# Side-chain substitutions in a minibinder against a LytTR-type protein

The target, an HTH LytTR-type domain-containing protein from Brevibacillus laterosporus: MKKMAEYMKITGIRADRKYDETDYRLLDLDDILYIGFIYQGKIKILTFHTIYGKYHPIATLEGFRVLLKDHGFRSLDSVNVVNMSKIKSVVESDADIRVYFEDGTYTTVSRAKSALLKNFPKKTIDLG

The starting minibinder, 63 residues long: DLKEKALEFLGHLFEGREEAFKKAGITEEEKEEIAKILGYKDYKELVRAYKKFIKRYGLEVFQ

Backbone model:
């Protein structure tokens, strides 16, 4: 049952701090496009990619995979947890498989997980 | 459901860790399982991650 989940708020800190009230958000699950990592030197930082930009939560990628599975999120690669309802297109090339979101961002799909995308519109491009 | 409590906890983190547990209805006995659901080995690791997050982002005012 996903009915009440759309009202759940998750705390996040804006990745590119403005040092004002927008630095801190209570994010609806529906605001989140996907969860992944950004890198600052040797450190990888768990990041919500949202319609408001990038925000950092507490918890782990595995934690969110488990917590959000019943809310329409799925891991498509070891490095992400994707809000499946937010996928705009799937693009396959020689190099990788990508899912794109409304803001033009993307994340990757492992071969093992590509079957989860069978019902989405797909494009194949030649990166040649 | 402990998963729902874990999500609620994550929505109150600016109110301080203990207040977030309280508002999520998480008992002392439940804290270890909540930490595991969030992807940590145990509650000690959750506390360490929380403190690191607070320090990293200058959030001590929310303690």
């Amino acid at each position: 049952m996903k009915k009440m989940a759309e009202y759940m708020k998750i705390t996040g800190i804006r990745a590119d701090r403005k040092y004002d009230e927008t630095d801190y958000r209570l994010l609806d699950l529906d605001d989140i496009l996907y969860i992944g990592f950004i890198y600052q030197g040797k450190i990888k930082i768990l990041t919500f990619h949202t319609i408001y930009g990038k925000y950092h939560p507490i918890a782990t990628l595995e934690g969110f995979r488990v917590l959000l599975k019943d809310h329409g999120f799925r891991s498509l690669d070891s490095v992400n947890v994707v809000n499946m309802s937010k996928i705009k297109s799937v693009v396959e090339s020689d190099a990788d498989i990508r899912v794109y979101f409304e803001d033009g961002t993307y994340t990757t799909v492992s071969r093992a997980k590509s079957a989860l995308l069978k019902n989405f519109p797909k494009k194949t491009i030649d990166l040649g | 459901d402990l998963k729902e409590k874990a999500l609620e906890f994550l929505g109150h983190l600016f109110e301080g860790r203990e207040e977030a547990f309280k508002k999520a209805g998480i008992t002392e006995e439940e804290k270890e399982e909540i930490a595991k659901i969030l992807g940590y080995k145990d509650y000690k690791e959750l506390v360490r991650a929380y403190k690191k997050f607070i320090k990293r982002y200058g959030l001590e005012v929310f303690q």

In the starting model, binder helix 1 lay against the target strand carrying T11, with L10, L13 and F14 facing the interface. Binder I37 and L38 in helix 3, with Y40 in the following loop, covered target A59, T60 and L67. The aromatic residues of helix 4 met target I13, H56, P57 and I58.

All structures and effects on binding described here were computed, not measured. Each step modified the best design so far, called the parent.

## Step 1: L10F, I37T, L38V and F62D

Predicted binding after these substitutions was far weaker. All four original side chains had touched the target, L10 at target F64 and L38 at target A59, for example. The variant could not be placed reliably, and no single change could be blamed.

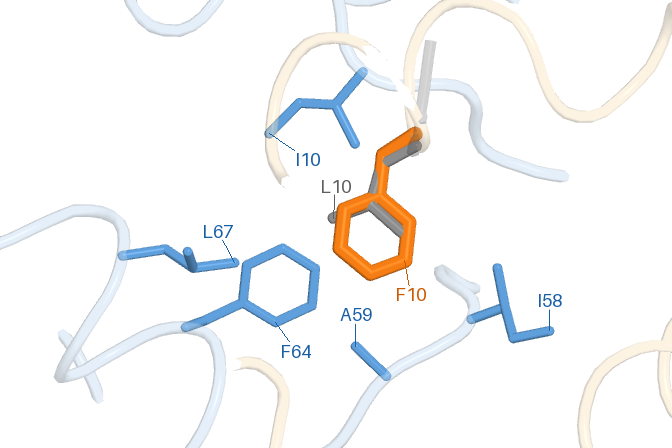
L10F near target I58, F64 and L67, with the old side chain gray, the new one orange and target residues blue. Each close-up shows one of several predicted models, with close polar atoms joined by dashes; the description keeps to bonds found in a majority of the models.

## Step 2: L38F

L38F alone brought a large decrease in computed binding. The leucine had rested on target A59 while its backbone hydrogen-bonded to target T60. No dependable pose emerged, but a rigid ring may have been too bulky for that close approach.

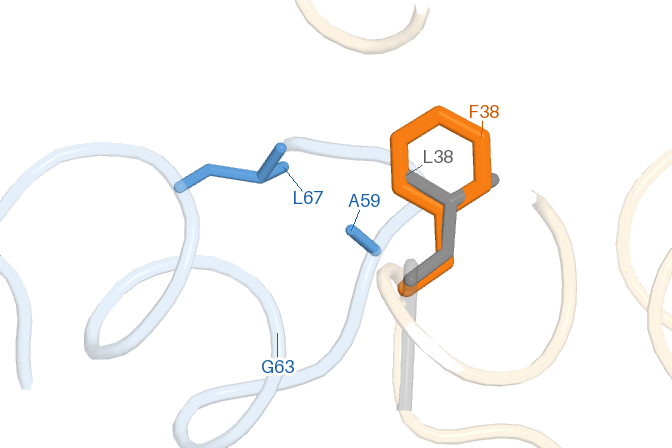
L38F beside target A59, G63 and L67.

## Step 3: Y40T

Following Y40T, the complex was predicted to be much less stable. The loop tyrosine had covered target A59 and T60 and hydrogen-bonded to the backbone of the former. Threonine probably lacked the reach to do both, although its placement was uncertain.

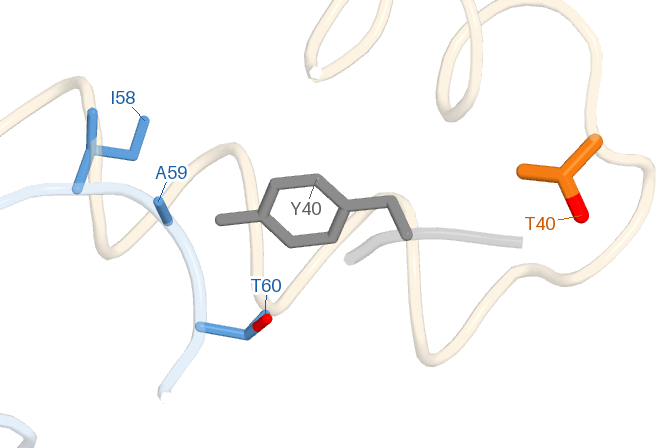
Y40T laid onto the parent's pose, near target I58, A59 and T60.

## Step 4: L10Y

The model indicated severely impaired binding for L10Y. Tyrosine kept the contact with target F64, added packing against target I58 and A59, and hydrogen-bonded to the backbone of target I58. However, the backbone-to-backbone bonds from binder position 10 to target T11 and from binder L38 to target T60 both disappeared. The larger ring apparently made its own contacts at the expense of the binder's seating.

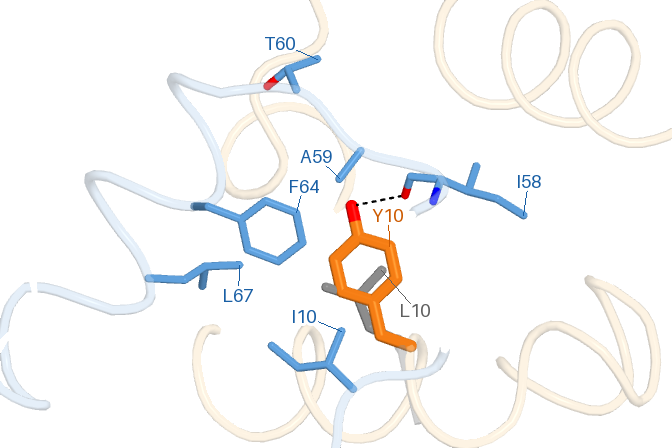
L10Y among target I58, A59, T60 and F64.

## Step 5: L38Q

Against the parent, L38Q was predicted to bind far worse. No trustworthy arrangement replaced the contacts with target A59 and T60. Since both a flexible amide and an aromatic ring had fared badly, position 38 seemed to need leucine's shape as well as its nonpolar character.

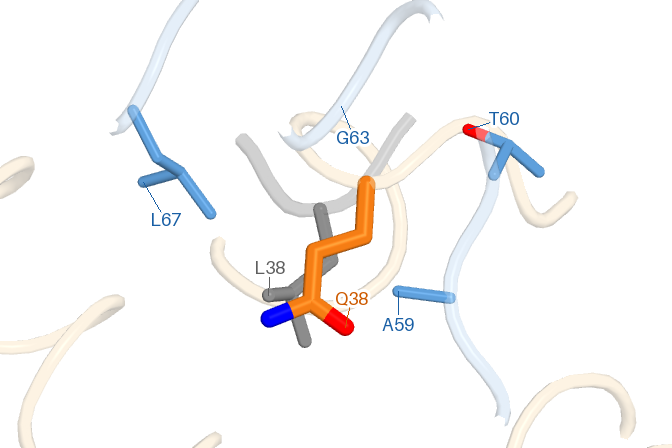
L38Q near target A59, T60 and G63.

## Step 6: E8N, L10Q, Y40V and A49S

This combination greatly diminished modelled binding and left the pose unresolved. Binder E8 and A49 had made little contact, so the likelier causes were a polar glutamine facing target F64 and the loss of the tyrosine over target A59.

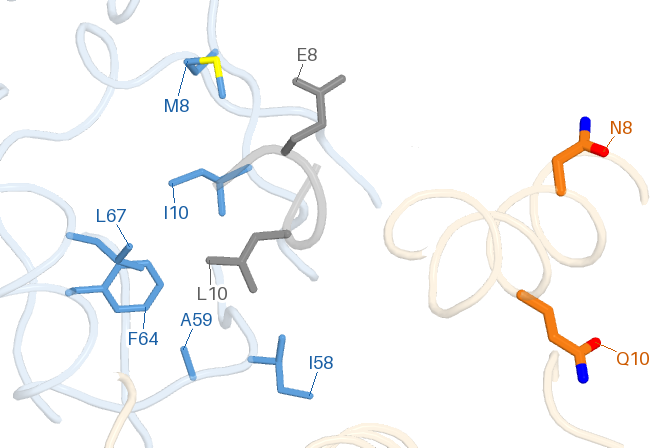
L10Q and E8N laid onto the parent's pose, near target M8, I10 and F64.

## Step 7: G39S and Y40V

Binding after this pair of loop substitutions was expected to be much weaker. G39 had only grazed target T60 and G63, and valine could not supply the side-chain hydrogen bond of Y40. No reliable structure was obtained. The result echoed Y40T, though replacing glycine might also have strained the loop.

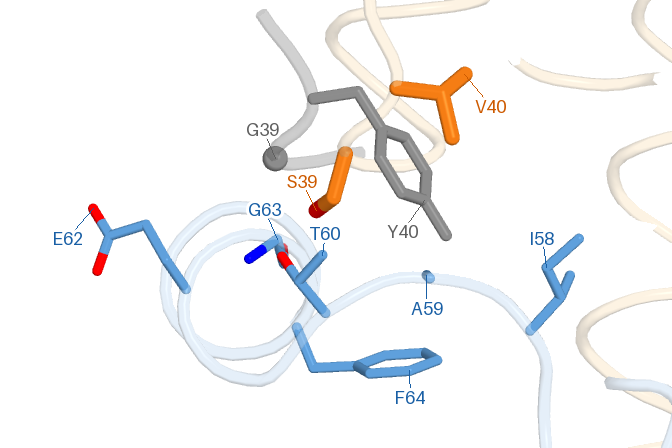
Y40V and G39S laid onto the parent's pose, beside target A59, T60 and G63.

## Step 8: L10E, F14D, I37K and R56Q

Computed binding fell sharply with these substitutions. Binder R56 had been peripheral, but the other changes put charges where hydrophobic side chains had met target F64, Y24 and L67. The cost of burying charge was a plausible explanation, with no settled pose to confirm it.

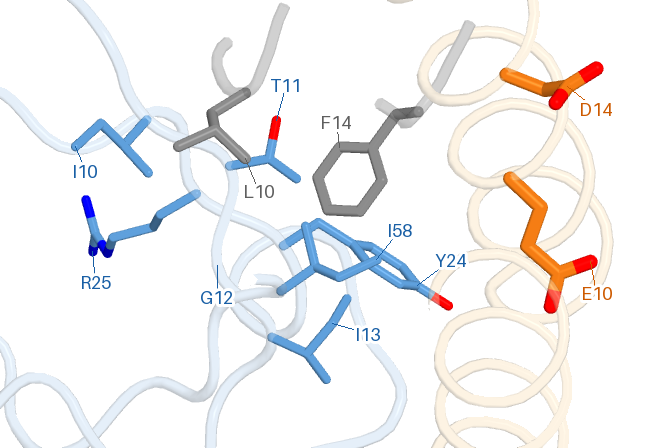
L10E and F14D laid onto the parent's pose, near target T11, I13, Y24 and I58.

## Step 9: L38H and Y57K

With L38H and Y57K, the modelled complex was far less stable and its geometry uncertain. Histidine brought a polar ring to the position beside target A59, while lysine replaced the aromatic face that had lain against target I13 and H56. Either could have contributed.

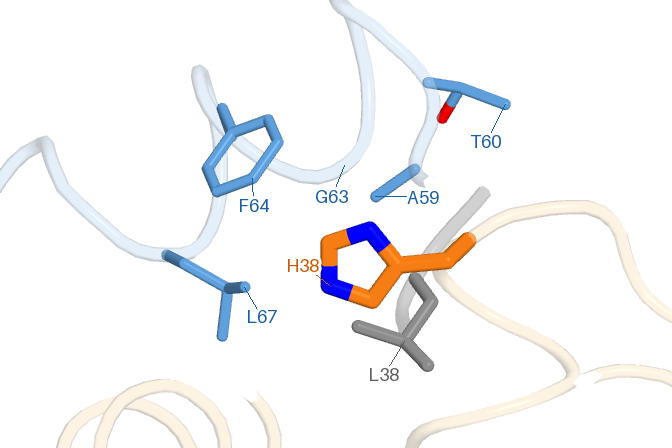
L38H near target A59, T60 and F64.

## Step 10: K31Y and F53W

The model indicated improved binding for K31Y with F53W, and this design became the parent. Tryptophan retained the phenylalanine's contacts with target I13 and P57, extended to target T11 and I58, and hydrogen-bonded to the backbone of target H56. Binder F14 also reached target L26.

Position 31, in helix 3, made no lasting contact before or after. The indole, with its broader surface and NH donor, was therefore the likelier contributor, though it was not tested alone.

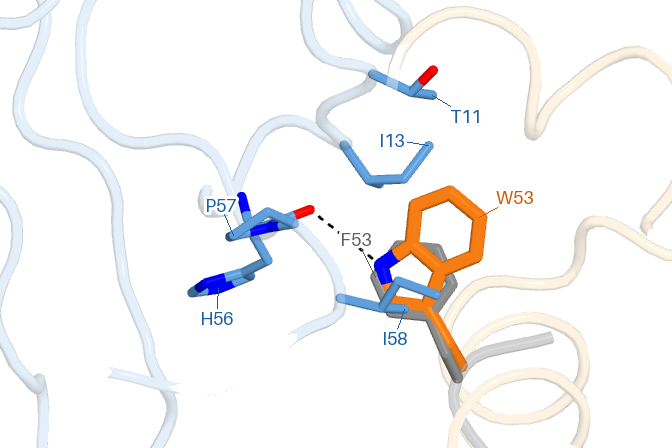
F53W among target T11, I13, H56, P57 and I58.

## Step 11: E4I and Y40M

Relative to the new parent, this pair was predicted to be far worse, and it gave no convincing pose. Binder E4 had merely brushed target M8. Methionine offered hydrophobic length at position 40 but neither a ring nor a hydroxyl, again suggesting a specific need for tyrosine.

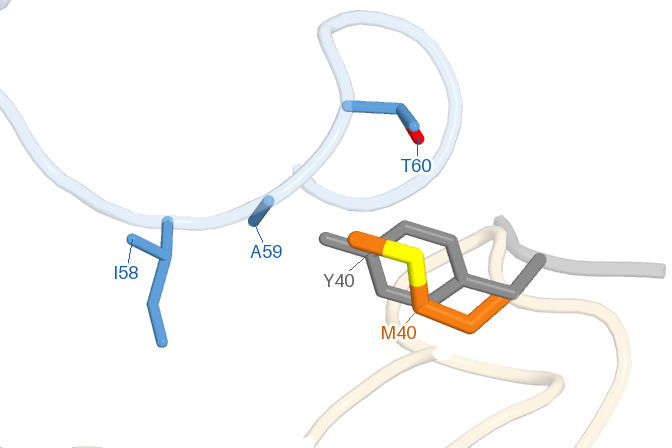
Y40M beside target I58, A59 and T60.

## Step 12: L13Y and L38T

Together, L13Y and L38T strongly reduced predicted binding. Binder Y13 hydrogen-bonded to the backbones of target T11 and I58, while binder T38 kept a backbone bond to target T60 but gave up the packing on target A59. The bond between binder G11 and target K9 also vanished. As with L10Y, new tyrosine contacts came with losses elsewhere.

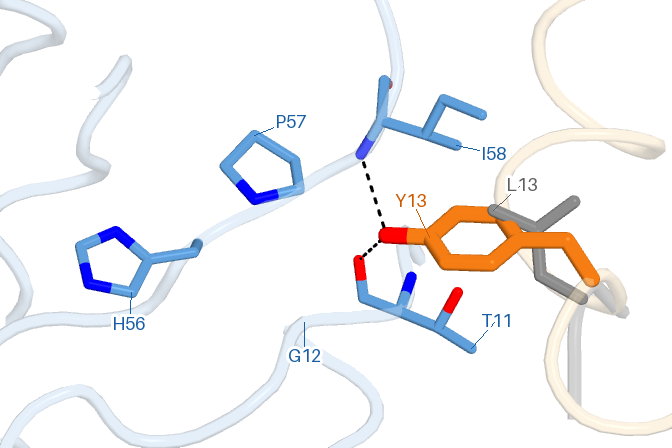
L13Y near target T11, P57 and I58.

## Step 13: L7V, I37L, L38T and W53F

Modelled binding after these changes was much weaker. Returning to phenylalanine removed the hydrogen bond to target H56, T38 again missed target A59, and L37 only skimmed target L67. Binder V7 gained a contact with target I10, but helix 1 lost hydrogen bonds to the target strand. The damage may have been spread over several sites.

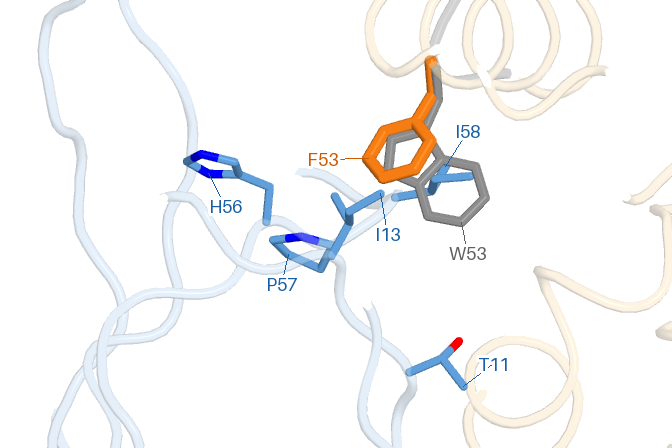
W53F beside target I13, H56 and P57.

## Step 14: F14L

F14L produced an increase in computed binding and was carried forward. Leucine stayed against target T11 and Y24 but no longer reached target I13 or L26, and binder Y50 came away from target I58. These contact losses did not explain the gain; the smaller side chain may simply have fitted more easily.

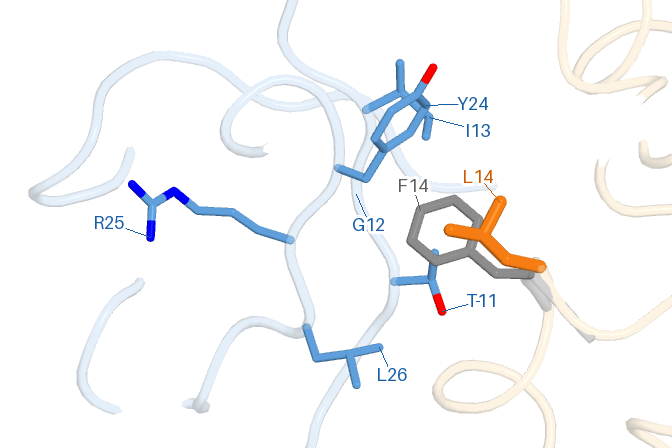
F14L among target T11, I13, Y24 and L26.

## Step 15: L13V, I34V, L46F and F62K

Following these substitutions, the complex was predicted to be more stable, and all four passed into the parent. V13 preserved the packing against target T11 and I58, V34 remained off the interface, and F46, like the leucine before it, hardly met target I58. K62 gave up the contact with target Y24. Elsewhere, binder L14 reached target I13 and binder L59 shifted from target Y24 to T22. The benefit could not be assigned to any one substitution.

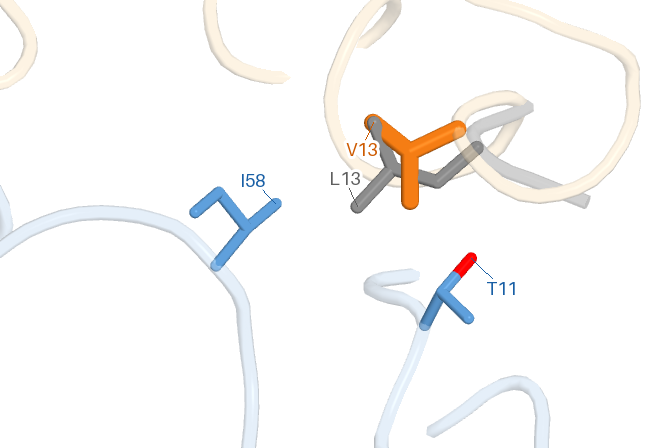
L13V beside target T11 and I58.

## Step 16: K3I, E4G, L7R and L14H

These helix 1 substitutions left predicted binding essentially unaffected, so the parent was kept. R7 still lay against target M8, now touched target H71 and hydrogen-bonded to the backbone of target L67. H14 bonded to target T11. Meanwhile, I3 lost most of the lysine's packing, and position 4 stayed out of steady contact. New polar bonds may have offset the lost nonpolar contact.

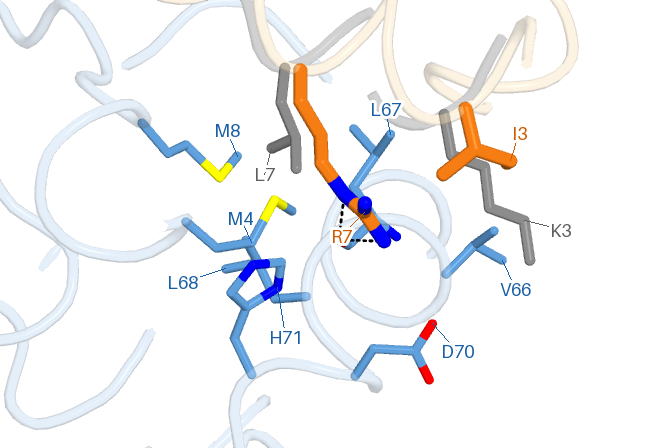
L7R and K3I near target M8, V66, L67 and H71.

## Step 17: L10I

Compared with the parent, L10I was predicted to bind far worse. Isoleucine still touched target F64 and reached target I10, but lost target I58 and the backbone-to-backbone bond with target T11. Binder K3, L14 and L59 also lost contacts. Because the two side chains are isomers, the likely cause was shape: branching next to the backbone may have displaced helix 1.

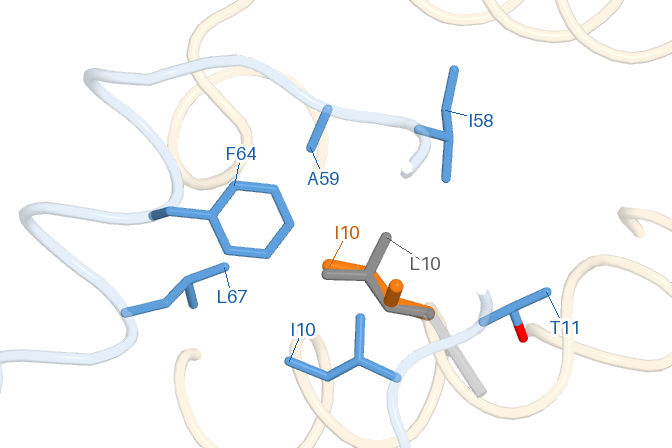
L10I among target I10, T11, I58 and F64.

## The resulting design and what the target wants

The best design came from step 15. It carried L13V, F14L, K31Y, I34V, L46F, F53W and F62K, and was predicted to bind far better than the start, with a confidently modelled interface.

Its sequence: DLKEKALEFLGHVLEGREEAFKKAGITEEEYEEVAKILGYKDYKEFVRAYKKWIKRYGLEVKQ

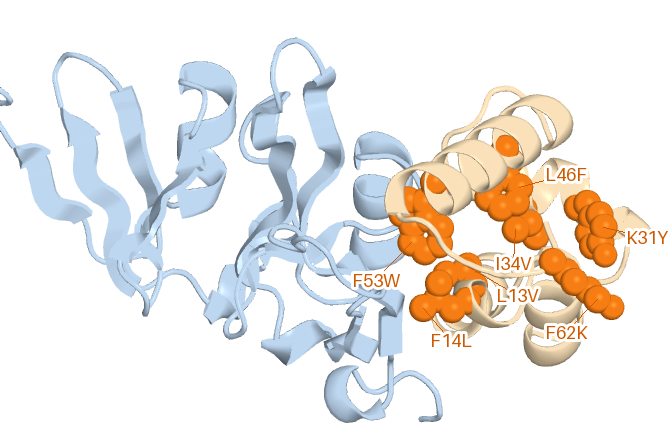
The whole final complex, with the target pale blue, the binder pale orange and side chains that differ from the start shown as orange spheres.

The predictions favored keeping binder L10, L38 and Y40, each of which combined packing with a hydrogen bond to the target backbone. L10 sat against target I58 and F64 while bonding to target T11, and L38 and Y40 held target A59 and T60. Every variant that changed one of them fared much worse, including single substitutions at each position.

Around that core, the models favored leucine over phenylalanine at binder position 14, facing target Y24, and accepted a compact valine at 13. They also appeared to favor tryptophan at 53, spanning target I13, P57 and I58 and bonding to the adjacent backbone, although that evidence came from combined changes. Binder I37, Y57 and L59 supplied further packing, while positions 3, 4, 7 and 62 tolerated change in combination.

The predictions argued against extra bulk or branching near the backbone at position 10, aromatic or polar replacements at 38, and removing the tyrosine at 40. Above all, they disfavored added side-chain contacts that came at the cost of the backbone bonds to target T11 and T60.